Shaping a nanobody against a TfoX N-terminal domain

The surface our nanobody covers is mostly one face of a helix, where charged side chains flank a histidine and a small hydrophobic patch, together with an adjoining loop and nearby strands. It belongs to a TfoX N-terminal domain-containing protein from Hyphomicrobiales. All structures and outcomes here are computed, not measured.

Target sequence: MGVSETAKALFDKLVHQQGDKLGVDVGKMLHADALRVAGKGFAFATGDRIVMKLPKERIDELEGEGVGERMTMGSGLKQRTMREWIAIPCDEDEACLELADEARRFVQSL

Starting nanobody: QVQLQESGGGLVQPGGSLRLSCAASGTIDSSNVLGWYRQAPGKERELVASILSDGSTKYAESVEGRFTISRDNVKNTLYLQMNSLKPEDTAMYYCRDLYTNSWGQGTQVTVSS

Predicted starting complex, target first:
């Protein structure tokens, strides 16, 4: 399961948006290119989605609004939910751009 | 590994123009995000312009309308056309590949009467 062309294009827009912010670079996370701040990953693409790190309560709100879903790992009965990672469909361009800035700030505060 | 090399800097009068070039010694991936940055004496390095593979651009407010970034994927070259130059544009200019965090060595632009 790689990264779709659409998700890659949106991730390039995120790199374009965030790349001049203090401490931001691109690096590897789980074998994917990820946006990082001070070496800590806050966004990456997988499949048709952009995955971002946000506070648990913020992700609760976003799921309730239908913006995205908590990231899951594994399949079937071994599937588990990542508490601080939300996956957002790559056709949600505006949401991804706004939330990437929020994710950077969250990770920068840790 | 991509190596980047800037050229085209120099001394120019206010109101003049220069065109900077950045050549890659490897292949610039068409999906890369490329940019021009500058650093004036005593200041931090700042973004001047960046360009996505789809041609979308972003400019610093101080240069918008005066500078144009472009790329030639056949020649693996990034350009910065600088018009209506001001003394405030005096700086060392660097090209950068945002994905690899690769930088060139820089080319000096000096705008002075």
């Amino acid at each position: 399961m790689g990264v779709s062309e659409t998700a890659k294009a949106l991730f390039d827009k995120l790199v374009h948006q965030q790349g001049d912010k203090l401490g931001v670079d691109v690096g590897k996370m789980l074998h994917a290119d990820a946006l990082r701040v001070a070496g800590k990953g806050f966004a990456f693409a997988t499949g048709d989605r952009i995955v971002m790190k946000l506070p648990k309560e913020r992700i609760d709100e976003l799921e309730g609004e239908g913006v995205g879903e908590r990231m899951t790992m594994g399949s079937g009965l071994k599937q588990r939910t990542m508490r601080e990672w939300i996956a957002i469909p790559c056709d949600e361009d505006e949401a991804c751009l706004e939330l990437a800035d929020e994710a950077r700030r969250f990770v920068q505060s840790l | 590994q991509v190596q980047l090399q800037e050229s085209g800097g120099g001394l120019v009068q206010p109101g003049g123009s220069l065109r900077l070039s950045c050549a890659a010694s490897g292949t610039i991936d068409s999906s890369n995000v490329l940019g021009w940055y500058r650093q004036a004496p005593g200041k931090e390095r700042e973004l001047v312009a960046s360009i996505l593979s789809d041609g979308s651009t972003k400019y610093a407010e101080s240069v918008e309308g005066r500078f144009t970034i472009s790329r030639d994927n056949v020649k693996n070259t990034l350009y910065l056309q600088m018009n209506s130059l001001k003394p405030e544009d005096t700086a060392m200019y660097y090209c950068r590949d945002l994905y690899t965090n690769s930088w060139g060595q820089g080319t000096q632009v000096t705008v002075s009467s």

Numbering is sequential along each chain and follows no antibody scheme. At the start, the binder's CDR1 loop meets target Asp12 and Val15, CDR2 meets target Asp12 and His16, and CDR3 reaches from the helix to the strands. Each trial mutates the incumbent, the best design so far.

Trial 1 combines N32R in CDR1 with K58Y in CDR2. Binder Asn32 has no lasting contact, while binder Lys58 lies against target His16. The variant is predicted to be a far better binder and becomes the incumbent. The new Arg32 also lacks a steady partner, and Tyr58 keeps the histidine contact. An aromatic ring plausibly suits a histidine better than a flexible lysine does, but the two mutations cannot be credited separately.

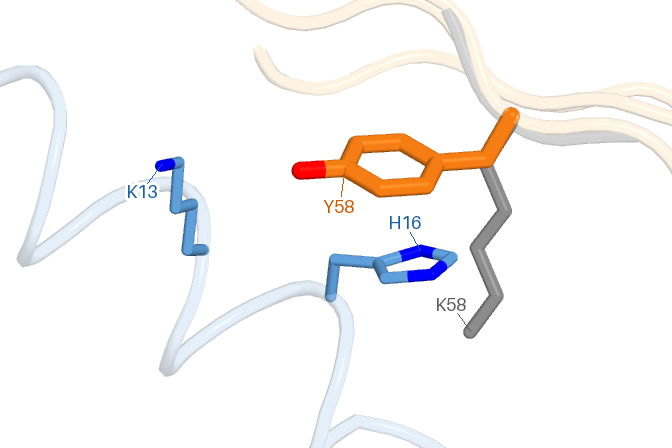
K58Y beside target Lys13 and His16, with the old side chain gray, the new one orange and target residues blue. In every panel, a dashed line is a polar contact in that particular model; only those that persist from model to model count as bonds in the text.

Trial 2 makes Y99N in CDR3. Binder Tyr99 rests on target Phe11, Val15, Val26 and Asp33 and hydrogen bonds to target Lys8 and Asp12. Next to the incumbent, the variant is predicted to bind far worse. It has no reliable placement on the target. A small, polar asparagine probably cannot cover the hydrophobic patch.

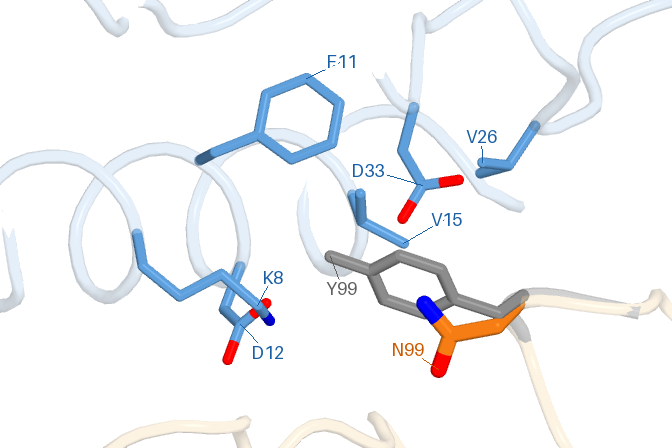
Y99N with target Lys8, Phe11, Asp12, Val15, Val26 and Asp33.

Trial 3 pairs S50K in CDR2 with R96K in CDR3. Binder Ser50 hydrogen bonds to target His16, and binder Arg96 both hydrogen bonds to the backbone of target Gly19 and forms a salt bridge with target Asp20. Computed binding is far weaker than the incumbent's. Both lysines pair with that aspartate, and Lys50 engages the histidine, but the bond to target Gly19 disappears, as do those from binder Ser31 and Tyr99 to target Lys8. Fitting a long chain in place of serine may shift the binder, so a new salt bridge need not be a net gain.

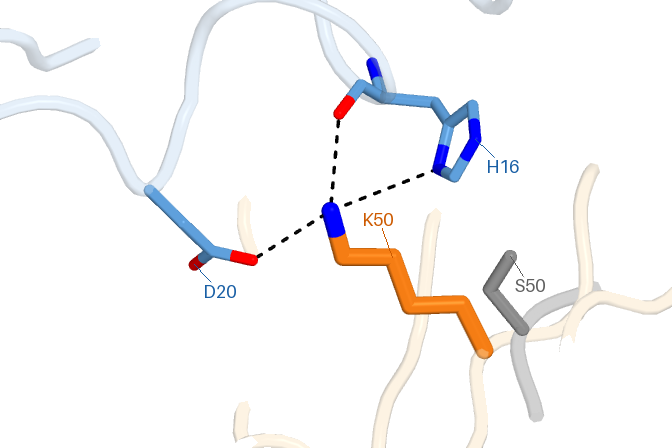
S50K with target His16 and Asp20.

Trial 4 makes Y99I, replacing the binder tyrosine that spans the hydrophobic patch and bonds to target Lys8 and Asp12. The prediction is a worse binder. Ile99 retains target Val15 and Val26 but loses the other partners. Binder Arg32 gains salt bridges to target Asp12 and Asp33, while binder Ser31 and Leu98 let go of target Lys8 and Val15, respectively. Hydrophobicity seems to do only part of the job, with the ring's reach and hydroxyl supplying the rest.

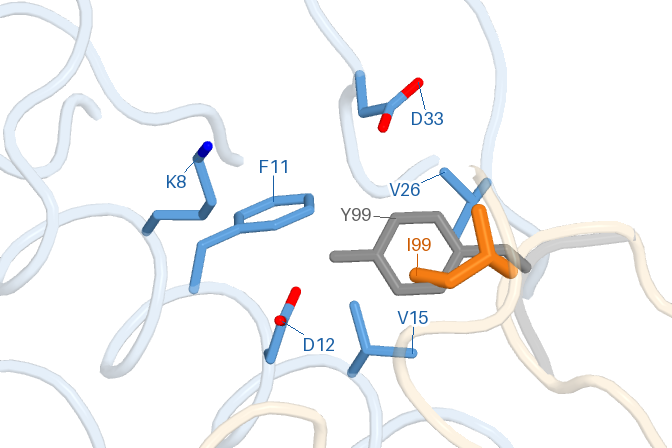
Y99I with target Lys8, Phe11, Asp12, Val15, Val26 and Asp33.

Trial 5 introduces L52K in CDR2, where binder Leu52 nestles against target Asp12, Lys13 and His16. Compared with the incumbent, the variant is expected to bind far worse. Its position on the target is uncertain. Leucine probably fits the nonpolar parts of these polar residues, whereas lysine brings a positive charge close to target Lys13.

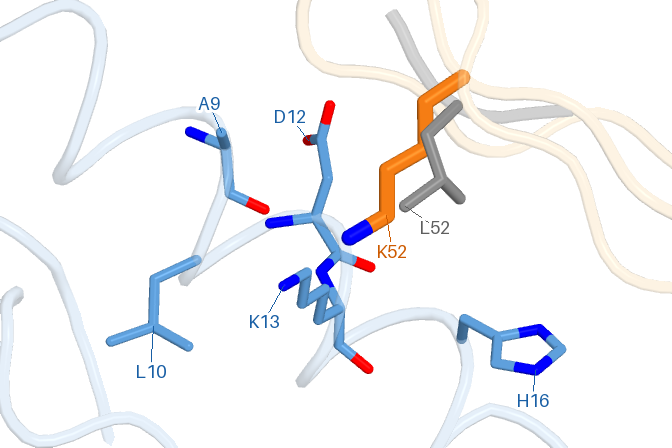
L52K with target Ala9, Leu10, Asp12, Lys13 and His16.

Trial 6 makes D54S in CDR2, where binder Asp54 only grazes target Ala9. In the model, the variant binds far less strongly than the incumbent. Ser54 has no stable contact, and the backbone of binder Ser31 loses its hydrogen bond to target Lys8. The local contacts do not explain so large an effect.

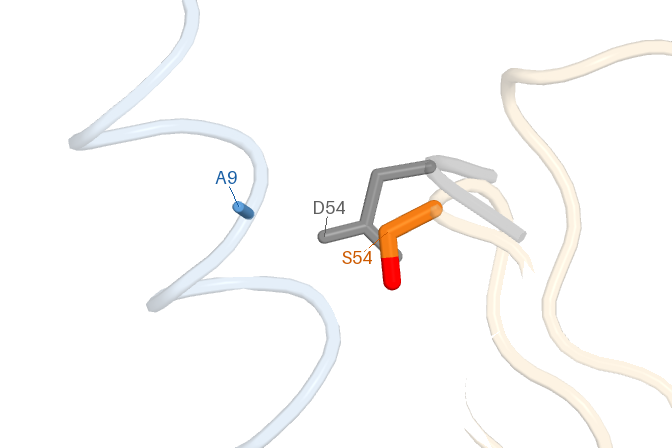
D54S with target Ala9.

Trial 7 combines L52M and Y58G. Both original residues touch target His16, and the leucine also meets target Asp12 and Lys13. This is predicted to be a far worse binder. No dependable complex emerges. Glycine removes the ring and may loosen the backbone, and methionine is more flexible than leucine, so either could be responsible.

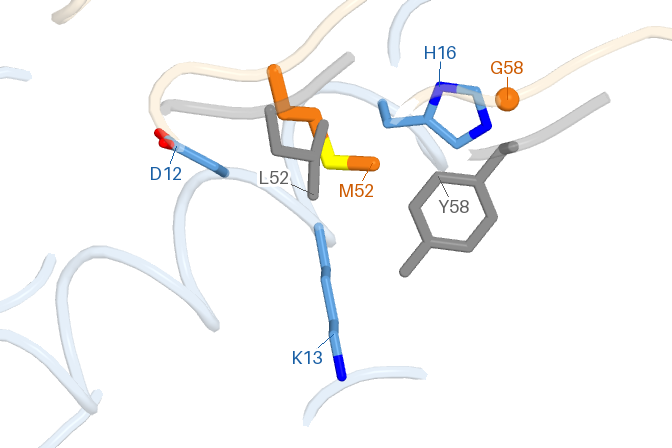
L52M and Y58G with target Asp12, Lys13 and His16.

Trial 8 tests D54P at the binder aspartate that skims target Ala9. Next to the incumbent, the variant is modelled as binding worse. Pro54 skims the same alanine, and binder Tyr99 adds packing against target Asp12. These contacts offer no clear cause, but proline, like serine, removes a negative charge.

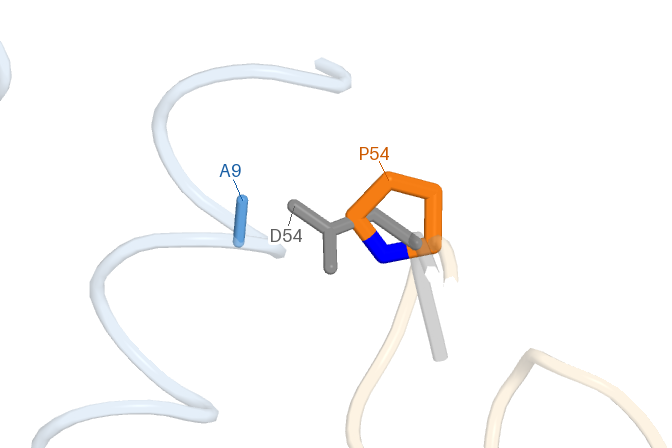
D54P with target Ala9.

Trial 9 makes L98F in CDR3, where binder Leu98 leans on target Val15. Predicted binding is stronger than the incumbent's, and the mutation is carried forward with N32R and K58Y. Phe98 lies against target His16 and Gly19. Glycine has no side chain and leaves a flat stretch of helix exposed, which a broad ring probably covers better than leucine can.

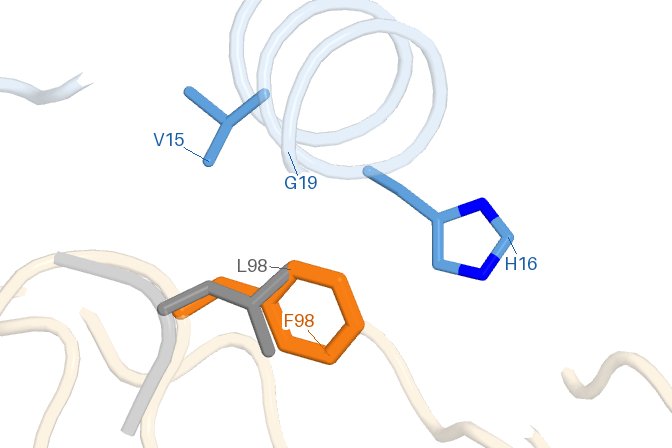
L98F with target Val15, His16 and Gly19.

Trial 10 makes D54E, lengthening the binder side chain that brushes target Ala9. The change is predicted to be about neutral, and the incumbent stays. Glu54 comes near the like charge of target Asp12, while binder Arg32 gains packing and a hydrogen bond with target Lys8, the bond going to its backbone. These effects may offset each other. Set beside serine and proline, glutamate suggests that negative charge matters here.

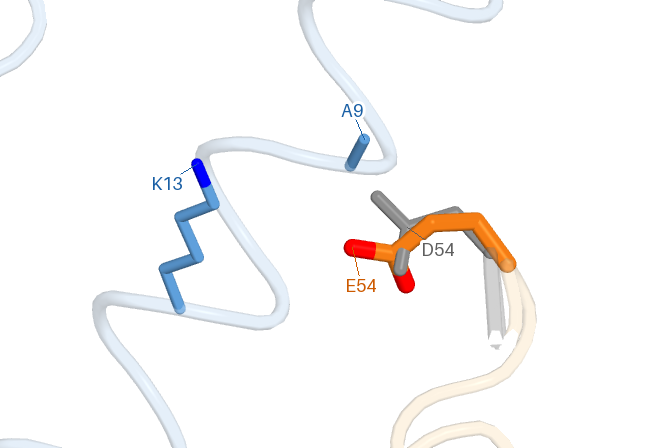
D54E with target Ala9 and Lys13.

Trial 11 pairs L52I with R96K. Binder Leu52 touches target Asp12, Lys13 and His16, and binder Arg96 holds target Gly19 and Asp20. Against the incumbent, the variant is expected to bind far worse. Lys96 keeps both of the arginine's interactions, but Ile52 loses the histidine, and binder Tyr99 trades packing against target Phe11 for Asp12. Isoleucine branches nearer the backbone and may fit less well, although the lysine could share the blame.

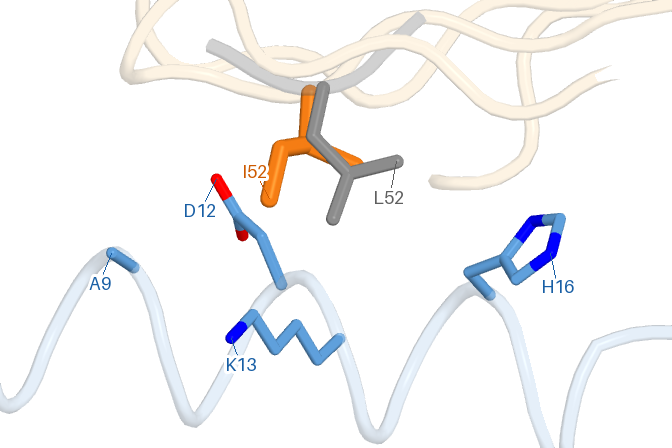
L52I with target Ala9, Asp12, Lys13 and His16.

Trial 12 combines D54F and Y58S, changing the binder's light contact with target Ala9 and its ring against target His16. Computed binding falls far below the incumbent's. The variant cannot be placed with confidence. Losing the charge, losing the tyrosine ring and adding bulk at the rim could each contribute.

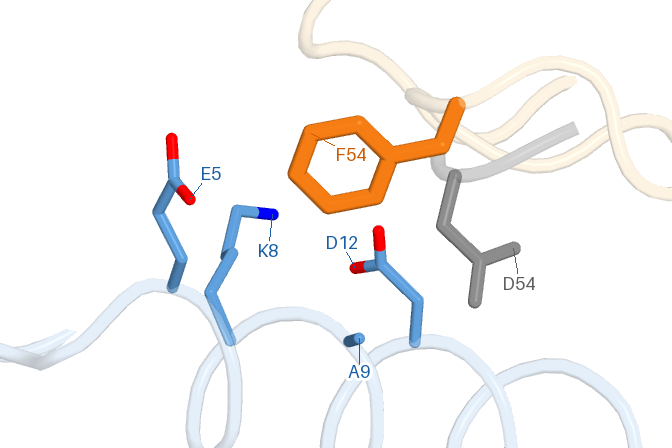
D54F with target Glu5, Lys8, Ala9 and Asp12.

Trial 13 makes Y58A alone, at the binder tyrosine lying on target His16. The prediction is a far worse binder. Ala58 still touches the histidine, but a methyl group presumably offers much less surface than a ring. This single mutation supports the value of tyrosine here and shows that keeping a contact is different from keeping its quality.

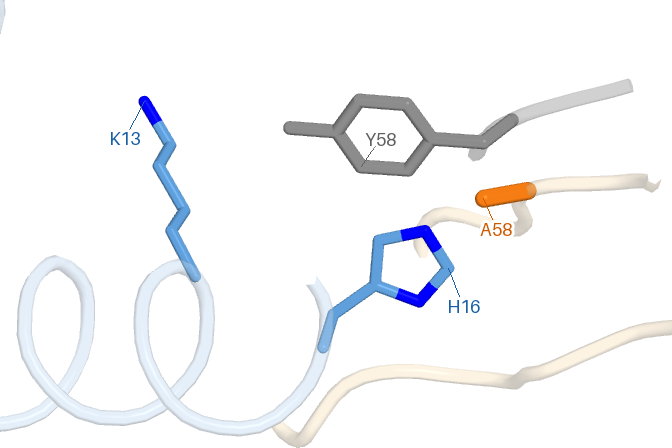
Y58A with target Lys13 and His16.

Trial 14 joins S50L to R96K. Binder Ser50 bonds to target His16, and binder Arg96 to target Gly19 and Asp20. Next to the incumbent, the variant is predicted to bind far worse. The model settles on no convincing arrangement. Leucine lacks the serine's hydroxyl and, like lysine, may crowd the site. Since R96K never appears alone, its own cost is unknown.

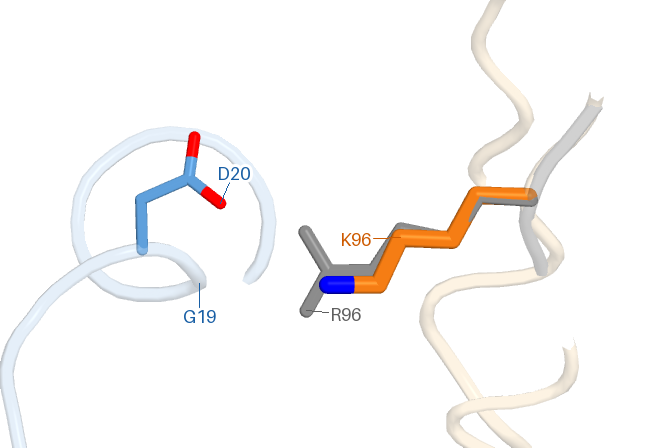
R96K with target Gly19 and Asp20.

Trial 15 makes L52H at the binder leucine seated among target Asp12, Lys13 and His16. Modelled binding is far weaker than the incumbent's. There is no trustworthy complex to inspect. Together with the other replacements here, the polar histidine suggests that this site prefers both the shape and the nonpolar character of leucine.

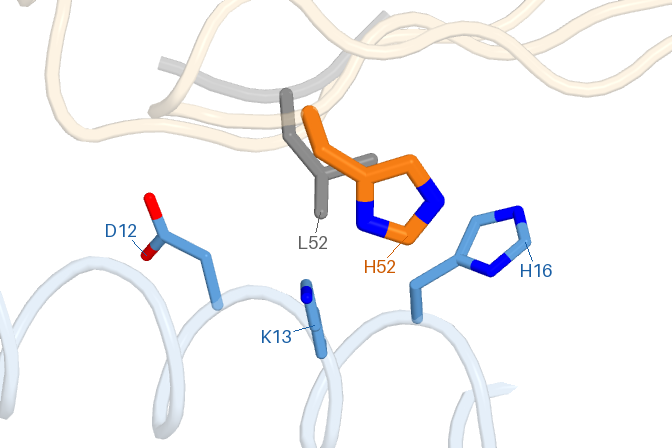
L52H with target Asp12, Lys13 and His16.

Trial 16 introduces F98D, where binder Phe98 covers target His16 and Gly19. This is expected to be a far worse binder. Its placement is unresolved. Aspartate gives up the nonpolar surface that both leucine and phenylalanine supply, and it may be repelled by nearby target Asp20.

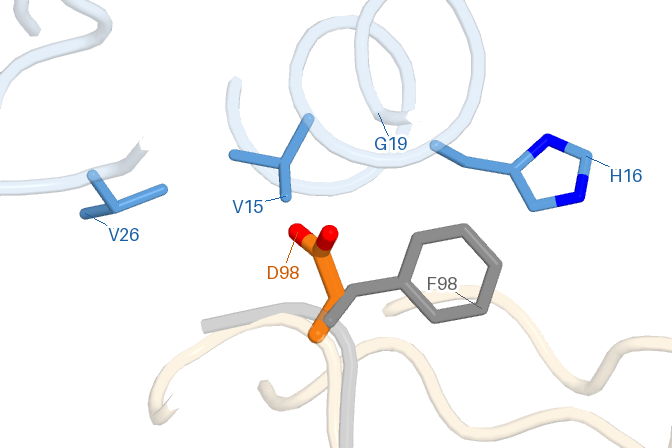
F98D with target Val15, His16, Gly19 and Val26.

Trial 17 makes S31I in CDR1, where binder Ser31 now only brushes target Lys8 and Asp12. The variant is predicted to bind more strongly than the incumbent and replaces it. Ile31 makes no persistent contact, but its neighbor Arg32 gains packing against target Lys8. The benefit may be indirect, through the way the loop sits.

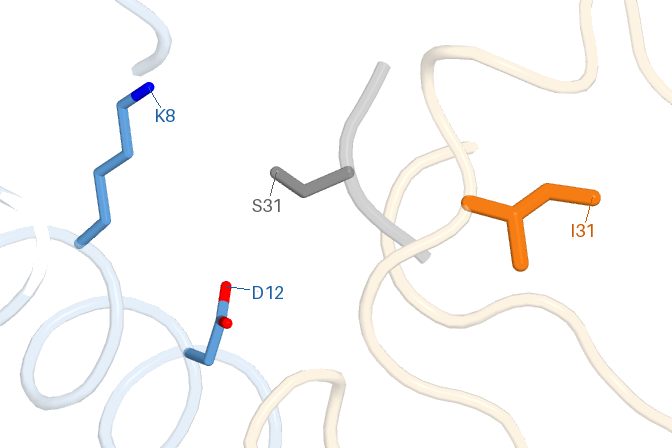
S31I with target Lys8 and Asp12.

The best design overall carries S31I, N32R, K58Y and L98F. Its interface is modelled with confidence, and it is predicted to bind far better than the starting nanobody.

Final sequence: QVQLQESGGGLVQPGGSLRLSCAASGTIDSIRVLGWYRQAPGKERELVASILSDGSTYYAESVEGRFTISRDNVKNTLYLQMNSLKPEDTAMYYCRDFYTNSWGQGTQVTVSS

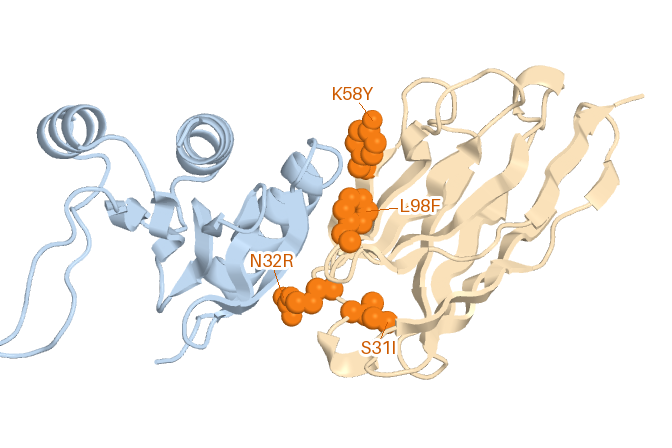
The whole final complex, with the target pale blue, the binder pale orange and side chains that differ from the start as orange spheres.

The predictions favor a binder that surrounds target His16 with closely fitting side chains: leucine at binder position 52, tyrosine at 58 and phenylalanine at 98, alongside a small, hydrogen-bonding serine at 50. They also favor tyrosine at 99, which covers target Phe11, Val15 and Val26 while bonding to target Asp12.

Polar contacts frame this core. In the final model, binder Arg96 and framework Tyr37 hold target Asp20, while binder Arg32 and Ser53 engage target Asp12. Isoleucine is favored at binder position 31 and an acidic residue at 54, although neither makes much direct contact. The case for binder Arg32, Ser50 and Arg96 is less certain, because those positions change only in pairs of mutations.

The predictions argue against shrinking the rings at binder positions 58 and 99, putting polar or charged residues at 52, placing an acid at 98, or removing the acid at 54. They also disfavor enlarging position 50 together with replacing the arginine at 96.